Designing a minibinder for a Streptomyces zinc finger CGNR domain-containing protein

The site on this Streptomyces zinc finger CGNR domain-containing protein poses a mixed chemical problem. Charged side chains lie among tryptophans, methionines and stretches of loop, so a binder must cover greasy surface while offering partners to the polar groups it takes away from water. All structures and outcomes here come from a prediction model, not from measurement, and real binding may differ.

Target sequence: MTTSTATTDLRTITTLWPALQDTLDGLGTQSWPPAGRADLLRALDTRDADEVETDRRRAVLRRAAERSPEQIGTVNAPIDLRVYDTMRLVETTLVHLADTLAPQITRPAISHAPADWETRGWTAVDRALRNQCADDEQADPRRWRYVGLRTAEYAAGWLDARVRGMAGPFWMLTAAQLHHVEQVAAGCRDRVERALDLVTQERILDQPCSCGGRIVLRTGAGAPPMARCAGCERLWTMADTAAA

Starting binder sequence: MAFLDYSPEDWKEYLWSLREAAPESEKSEELFKEFERDFKEFLEALEAGDDARVEAASERMIAVYRALSEERQEQ

Predicted complex (target, then binder):
Amino acid sequence: MTTSTATTDLRTITTLWPALQDTLDGLGTQSWPPAGRADLLRALDTRDADEVETDRRRAVLRRAAERSPEQIGTVNAPIDLRVYDTMRLVETTLVHLADTLAPQITRPAISHAPADWETRGWTAVDRALRNQCADDEQADPRRWRYVGLRTAEYAAGWLDARVRGMAGPFWMLTAAQLHHVEQVAAGCRDRVERALDLVTQERILDQPCSCGGRIVLRTGAGAPPMARCAGCERLWTMADTAAA
Amino acid sequence: MAFLDYSPEDWKEYLWSLREAAPESEKSEELFKEFERDFKEFLEALEAGDDARVEAASERMIAVYRALSEERQEQ
Repeated sequence: MTTSTATTDLRTITTLWPALQDTLDGLGTQSWPPAGRADLLRALDTRDADEVETDRRRAVLRRAAERSPEQIGTVNAPIDLRVYDTMRLVETTLVHLADTLAPQITRPAISHAPADWETRGWTAVDRALRNQCADDEQADPRRWRYVGLRTAEYAAGWLDARVRGMAGPFWMLTAAQLHHVEQVAAGCRDRVERALDLVTQERILDQPCSCGGRIVLRTGAGAPPMARCAGCERLWTMADTAAA
Repeated sequence: MAFLDYSPEDWKEYLWSLREAAPESEKSEELFKEFERDFKEFLEALEAGDDARVEAASERMIAVYRALSEERQEQ
């Protein structure tokens, strides 16, 4: 079975998406920004987009004003804001692609079986099947426009279904349409992976190694957790920790 | 589900939808005749349990489906 790069990229986005959400929810996050980040992000999620953007810009400017004037133009957005912005951008992009693609590939519902059905070699069982398909397609809410959830995960799944040619009131994508989905999916995957690289974190476990050294746990970036002793270099993996 | 995993009933639905949507042309009629021949081979291969023939017929039907889809878009 030949798999399009779009399928691989869309599924990778879906697989990595919970890691980004966990970062915003405070699970396995770095110690910066300060305590209370989950409450801040929750408040941001309940405000309109303009209010959220204004607060972000104000915070960036305040941090820049606390630096030398020579460095004001080099201020980076806090990692939490970059992850949030990446997730919103990728989600908007995938949903927009679905909105744009759906009317281009939606086909009309088939009609009920015609009067000359049997002269075409089809049976009464086929008539019943044809009429059921016609009724189902006429009622299908996916015809003519994207009506799926407006989330990155749902849109990625919808696009993947179209790339794979899954059943429904849709034509197979043309080569040009497939190429466009491939380009968008690749760009979105790159953004997700870059955001995960920003949130890779190390932390020291409370339990020391048997050698007495500090055990440093590395999490994030979509990779399985790994721990390493800074003293003796012993390594532990997720399989080791699950067995314990 | 990939097209290669489609049942005969799934392929009938696609055949019927393609027939109604495709423009009336000599090229479309030739493609539909090819699809119908390939579908008959698909059914015979399924009944015989010949997986290689099923896969070959499925690949030919997919190629015809793509050709009909692209002809519609060129309209």

The binder has three helices and 75 residues. Every edit is made in the binder, and every residue numbered above 100 belongs to the target. Each step starts from the best design so far and is compared with it.

1. What happens when Arg19 goes to Glu in helix 1 and Arg72 to Val in helix 3? Predicted affinity increases, and both edits are carried forward. Arg19 has no lasting contact with the target, whereas Glu19 forms salt bridges with Arg120 and Arg130. Val72 keeps the contact that Arg72 makes with Trp171. Placing an acid beside two arginines is the likeliest source of the gain, though the edits are not tested separately.

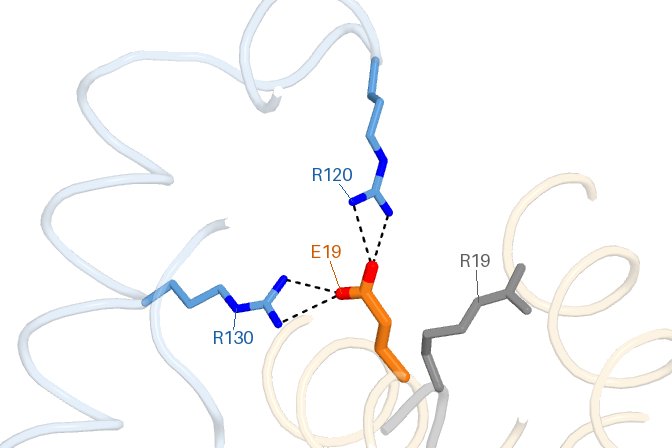
Arg19 to Glu beside Arg120 and Arg130, with the old side chain in gray, the new one in orange and target residues in blue. Here and below, any dashes link polar atoms that lie close in one sampled model; only those that persist from model to model count as bonds in the text.

2. How does the design respond to Tyr14 to His, Leu18 to Val and Gln73 to Glu? The set is predicted to be strongly deleterious, and the model can no longer place the binder reliably. Beforehand, Tyr14 touches Arg107 and hydrogen bonds to the backbone of Gly168 and Phe170, while Leu18 and Gln73 meet Trp171. Gln73 also bonds to the Met172 backbone. Disturbing three contacts with one target loop may be too much at once.

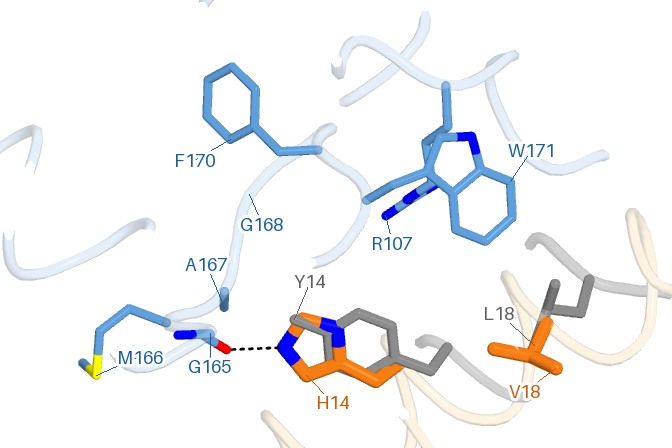
Tyr14 to His and Leu18 to Val, with Arg107, Gly168, Phe170 and Trp171.

3. What follows from Tyr14 to Asn with Leu15 to Ala, both in helix 1? Predicted affinity decreases sharply, again without a dependable binding position. Asn is too short to reach as Tyr14 does toward Gly168 and Phe170, and Ala offers Trp122 less surface than Leu15. This design may be unable to spare both contacts.

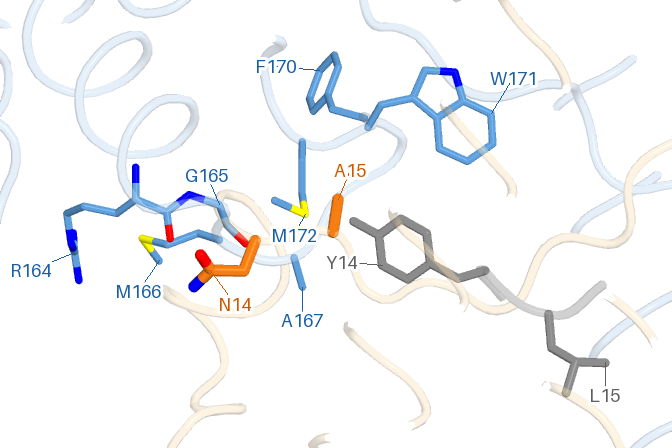
Tyr14 to Asn and Leu15 to Ala, overlaid on the earlier pose near Ala167, Phe170 and Trp171.

4. Suppose Met1, at the binder's tip, goes to Phe and Glu19 to Ala: what then? The pair is predicted to be deleterious. Phe1 finds Arg164, but Ala19 cannot form the salt bridges with Arg120 and Arg130. Their loss probably outweighs the new contact, in keeping with step 1.

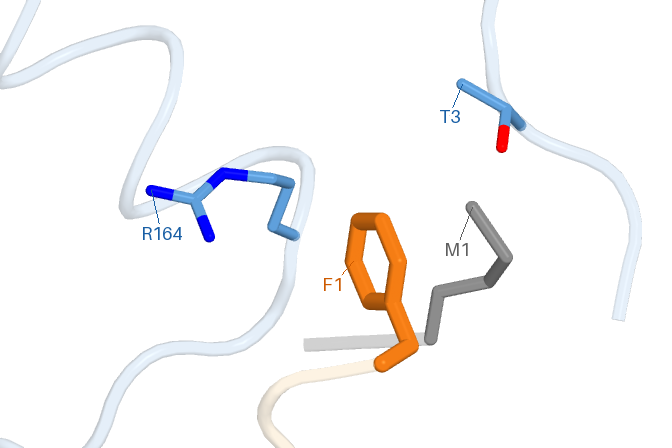
Met1 to Phe near the target's Thr3 and Arg164, with the old binder overlaid on the new pose.

5. What is the effect of Tyr65 to Asn and Gln73 to Tyr in helix 3? Predicted affinity decreases. Asn65 still meets Met172 but lacks the tyrosine's contact with Trp171. Tyr73 lies against Trp171 and Thr174, yet gives up the glutamine's hydrogen bond to the Met172 backbone. A ring at position 73 apparently does not make up for these losses.

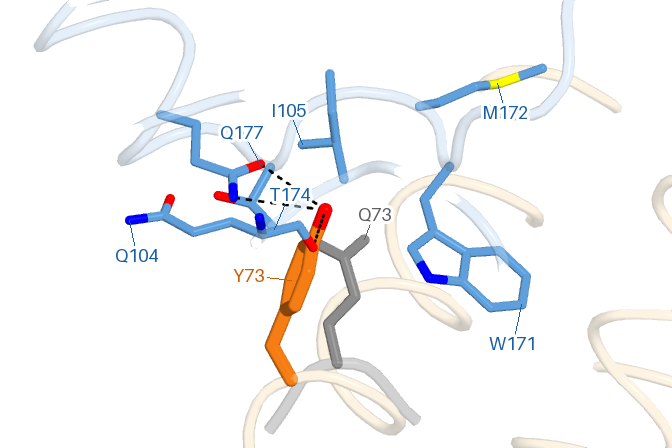
Gln73 to Tyr, with Trp171, Met172, Thr174 and Gln177.

6. How do Asp10 to Asn, Ser17 to Asn and Gln73 to Arg fare together? They are predicted to be strongly deleterious. Asn10 stays against Ala167, Asn17 adds hydrogen bonds to Arg107 and Glu137, and Arg73 keeps the glutamine's contacts while bonding to Gln177. However, binder Tyr6 leaves Ala167, and Tyr14 loses Arg107 and Gly168. The new bonds may come at the price of a poorer fit nearby.

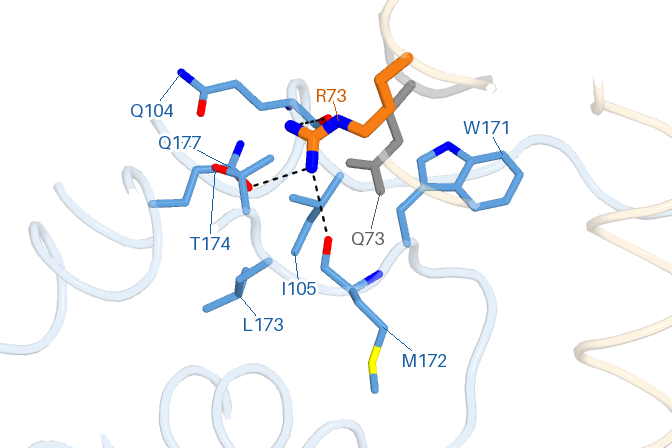
Gln73 to Arg among Trp171, Met172 and Gln177.

7. What does the model make of Trp16 to Asp in helix 1 with Arg66 to Ile in helix 3? Predicted affinity falls steeply, and no reliable arrangement of the complex emerges. Trp16 normally nestles among Ile110, Trp117, Trp122, Asp126, Leu129 and Arg130, while Arg66 touches only Met172. The tryptophan edit is the likelier cause, since Asp would leave this largely hydrophobic pocket unfilled and bring a negative charge near Asp126.

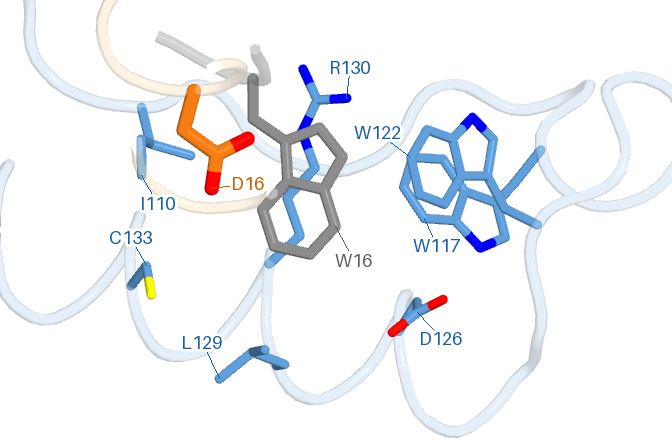
Trp16 to Asp, overlaid on the earlier pose among Ile110, Trp117, Trp122, Asp126, Leu129 and Arg130.

8. What comes of Leu18 to Met and Glu19 to Tyr? The combination is predicted to be deleterious. Met18 preserves the contact with Trp171, but Tyr19 only grazes Trp122 and has no charge to pair with Arg120 and Arg130. Both a small and a large neutral replacement for Glu19 have now accompanied a decline, which suggests that its charge matters.

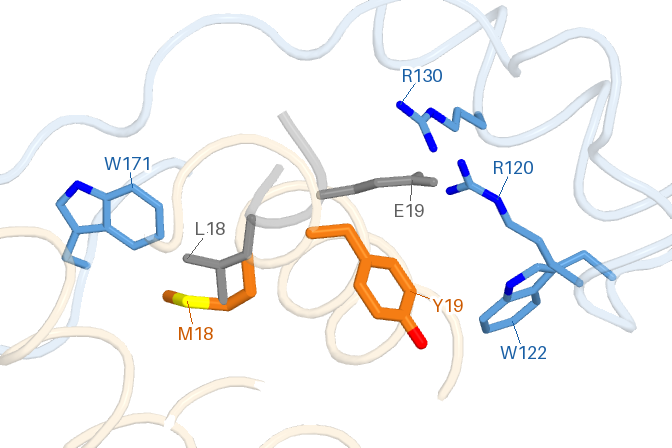
Glu19 to Tyr and Leu18 to Met, with Arg120, Trp122, Arg130 and Trp171.

9. How does the binder fare with Asp5 to Phe in its opening loop and Glu20 to Asp in helix 1? This pair is predicted to be beneficial and joins the best design so far. Position 5 has no lasting target contact in either form. Glu20 only brushes Ser111, whereas Asp20 hydrogen bonds to its side chain and backbone and forms a salt bridge with Arg130. The shorter acid seems to hold its carboxylate at a better distance, although Phe5 could contribute indirectly.

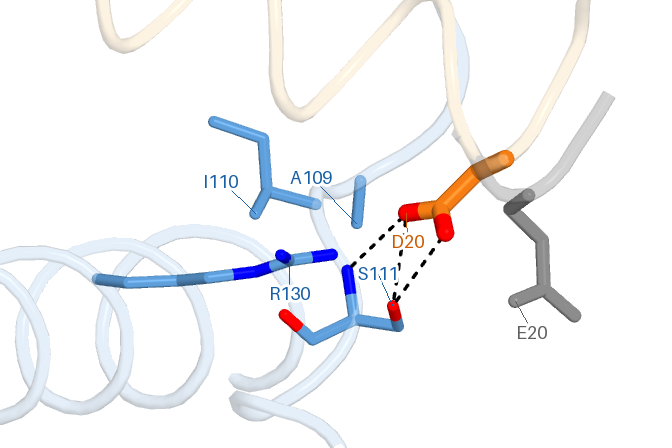
Glu20 to Asp beside Ser111 and Arg130.

10. What results from Glu13 to Met in helix 1 and Glu29 to Lys in helix 2? The predicted effect is neutral, and neither edit is kept. Met13 retains the contacts with Ile110 and Cys133. It gives up a salt bridge with Arg107 but also removes a negative charge near Glu137, and these effects may cancel. Position 29 stays clear of the target.

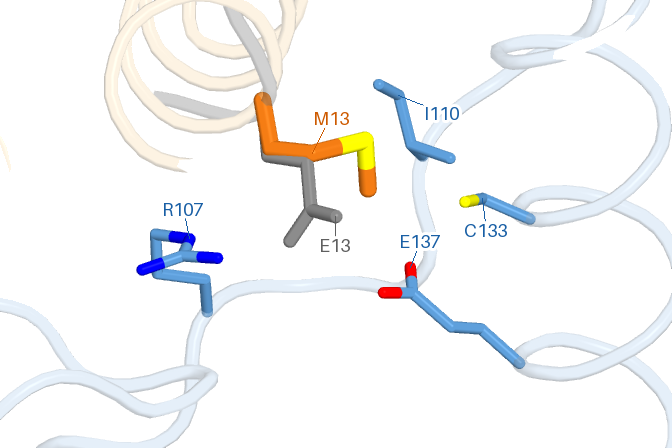
Glu13 to Met, with Arg107, Ile110, Cys133 and Glu137.

11. What about Lys27 to Arg in helix 2 with Ala63 to Asp in helix 3? Predicted affinity is essentially unchanged, so the best design so far stands. Neither position engages the target before or after, which probably explains why even an added charge makes little difference.

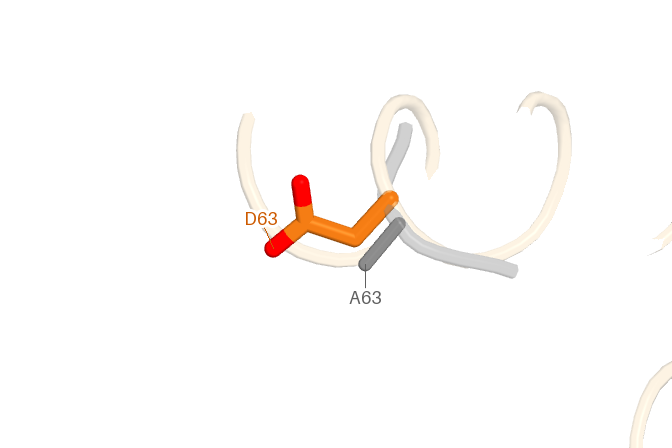
Ala63 to Asp, with no target residue close enough to draw.

12. Where do Glu13 to Asn, Phe39 to Ala and Gln73 to Phe lead? A large decrease in affinity is predicted. Asn13 hydrogen bonds to Arg107 and Glu137 but leaves Ile110 and Cys133. Ala39, in helix 2, loses the ring's contact with Trp122. Phe73 keeps Trp171 but loses Thr174 and cannot replace the glutamine's bonds to Met172 and Gln177. Any of these losses could contribute.

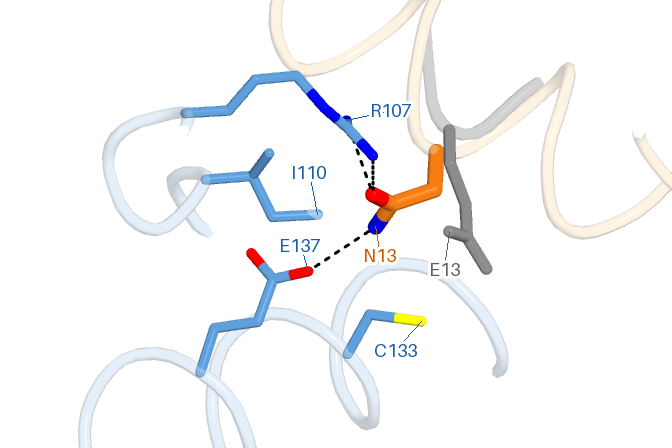
Glu13 to Asn, with Arg107, Ile110, Cys133 and Glu137.

13. What happens with Met1 to Pro, Tyr6 to Pro and Tyr14 to Asp? Predicted affinity decreases. Position 1 stays off the target. Pro6 loses the tyrosine's contacts with Gly165, Ala167 and Met172, including a hydrogen bond to the Gly165 backbone. Asp14 trades a bond to Gly168 for a salt bridge with Arg107, while binder Glu13 loses its own bridge to that arginine. The salt bridge merely changes hands, so the loosened opening loop is a plausible cause.

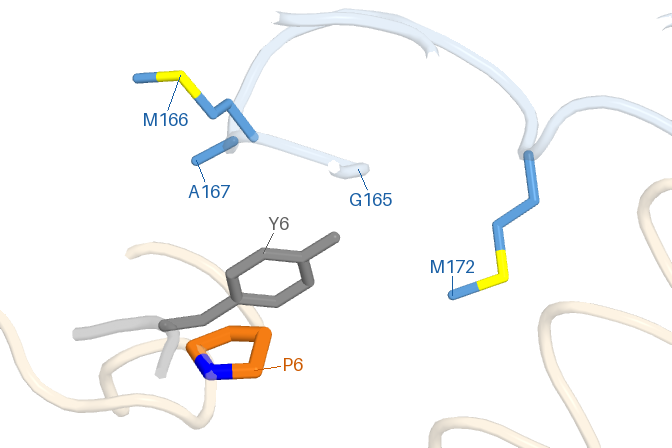
Tyr6 to Pro beside Gly165, Met166, Ala167 and Met172.

14. How does Met1 to Phe combine with Glu70 to Arg in helix 3? The model predicts a strongly deleterious effect. Phe1 finds no lasting partner this time. Arg70 loses the glutamate's contact with Thr174, and nearby binder Gln73 lets go of Thr174 and Gln177. This suggests that Glu70 helps seat the end of helix 3, though the edits are not separated.

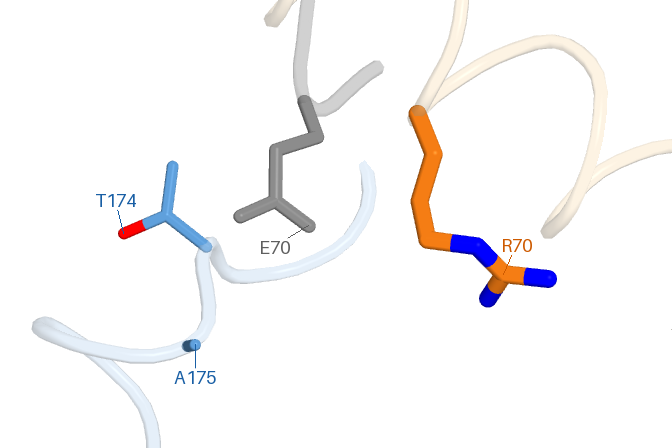
Glu70 to Arg near Thr174 and Ala175.

15. What is the result of Glu13 to Met, Leu15 to Ala and Leu68 to Phe? Predicted affinity increases, and all three edits are carried forward. Met13 rests against Cys133, shedding both the Arg107 salt bridge and the repulsion from Glu137, while Ala15 only skims Trp122. In helix 3, Phe68 reaches Trp171, which Leu68 does not. Binder Tyr65 gains a hydrogen bond to Arg107, and Leu18 leaves Trp171. Since Met13 appeared neutral in step 10, the new aromatic contact is an attractive explanation, but it is not isolated.

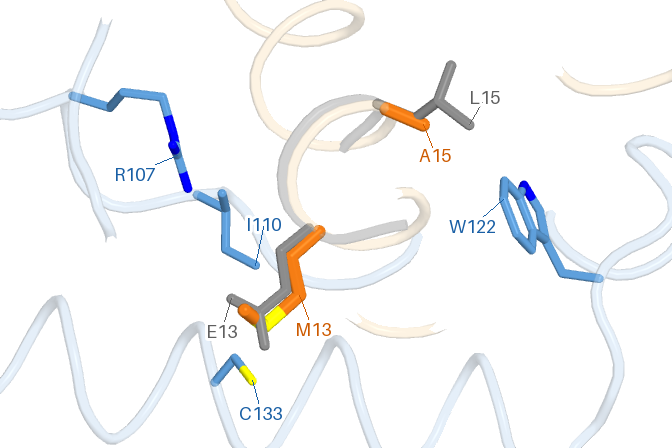
Glu13 to Met and Leu15 to Ala, with Arg107, Ile110, Trp122 and Cys133.

16. How do Tyr65 to Gln, Arg66 to Leu and Glu70 to Asp affect helix 3's face? Together they are predicted to be strongly deleterious. Gln65 keeps Met172 but loses Trp171 and the hydrogen bonds to Arg107 and the Phe170 backbone. Leu66 still meets Met172. Asp70 hardly reaches Thr174 and Ala175, whose backbone Glu70 bonds to. Unlike at position 20, a shorter acid seems to fall short here.

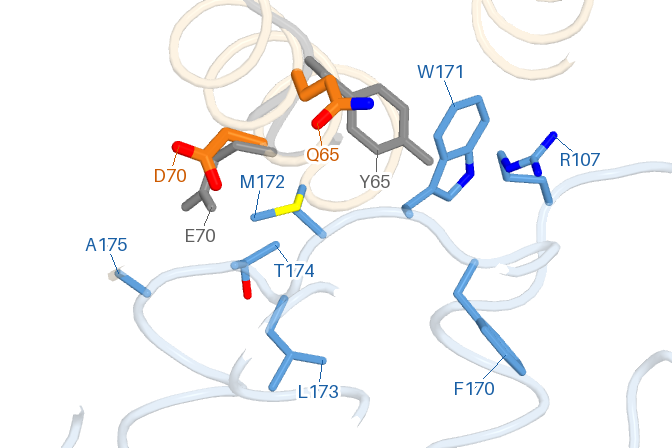
Tyr65 to Gln and Glu70 to Asp, with Arg107, Phe170, Trp171, Thr174 and Ala175.

17. What does Tyr14 to Asn do alongside Val54 to Ala in helix 3? The pair is predicted to be neutral and is not adopted. Asn14 hydrogen bonds to Arg107 in place of the tyrosine's bond to Gly168, and position 54 makes no target contact. Asn14 and Ala15 now coexist at no evident cost, in contrast to step 3. Contacts added since then, such as those of Asp20 and Phe68, may make Tyr14 dispensable.

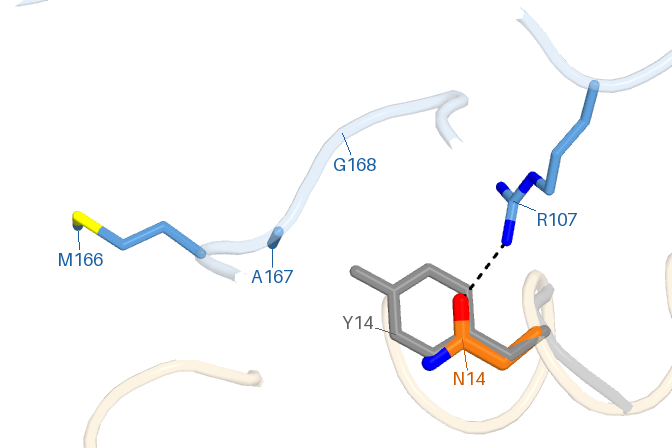
Tyr14 to Asn near Arg107, Ala167 and Gly168.

18. What follows from Met1 to Pro, Tyr14 to Asn and Ser17 to Ala? Predicted affinity stays about level, and the edits are set aside. Pro1 does not engage the target, and Asn14 only brushes Arg107 and Gly168. Ala17 still touches Arg107 but lacks the serine's hydrogen bond, so that bond appears to add little in this design.

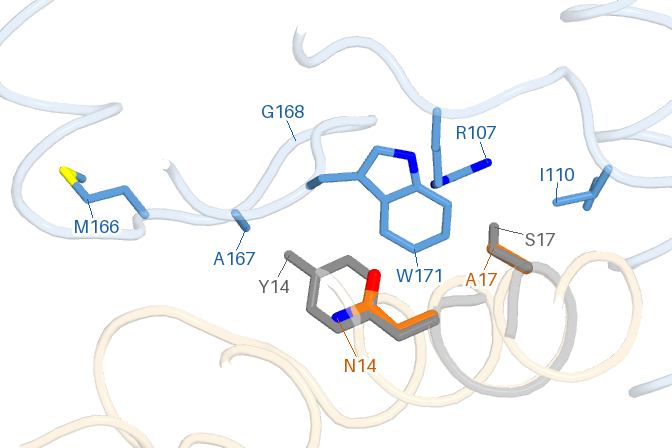
Ser17 to Ala and Tyr14 to Asn, with Arg107, Ile110 and Gly168.

The best design overall comes from step 15 and carries Phe5, Met13, Ala15, Glu19, Asp20, Phe68 and Val72. Its predicted affinity is far higher than that of the starting binder, and its interface is modelled with confidence.

Final binder sequence: MAFLFYSPEDWKMYAWSLEDAAPESEKSEELFKEFERDFKEFLEALEAGDDARVEAASERMIAVYRAFSEEVQEQ

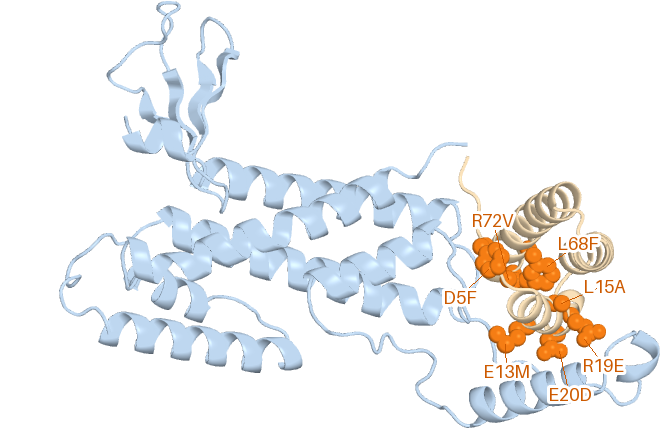
The whole final complex, with the target in pale blue, the binder in pale orange and side chains that differ from the start as orange spheres.

Because edits come in groups, the preferences at single positions are inferences. On helix 1, the predictions favor a large aromatic, Trp16, in the pocket around Trp122 and Leu129, with Lys12 pairing with Asp126 alongside. They also favor two acids: Glu19 for Arg120 and Arg130, and the shorter Asp20 for Ser111 and Arg130.

On helix 3, they favor Tyr65, Phe68 and Val72 gathered around Trp171, with Glu70 and Gln73 hydrogen bonding to the target backbone at Ala175 and Met172. Tyr6 holds the opening loop against Gly165 to Ala167. Positions 13, 14, 15 and 17 allow some variation, depending on the rest of the interface.

The predictions disfavor neutralizing position 19, shrinking Trp16, Phe39 or Tyr65, putting proline at position 6, and replacing Glu70 or Gln73. Extra hydrogen bonds are not expected to help when they displace an existing close fit.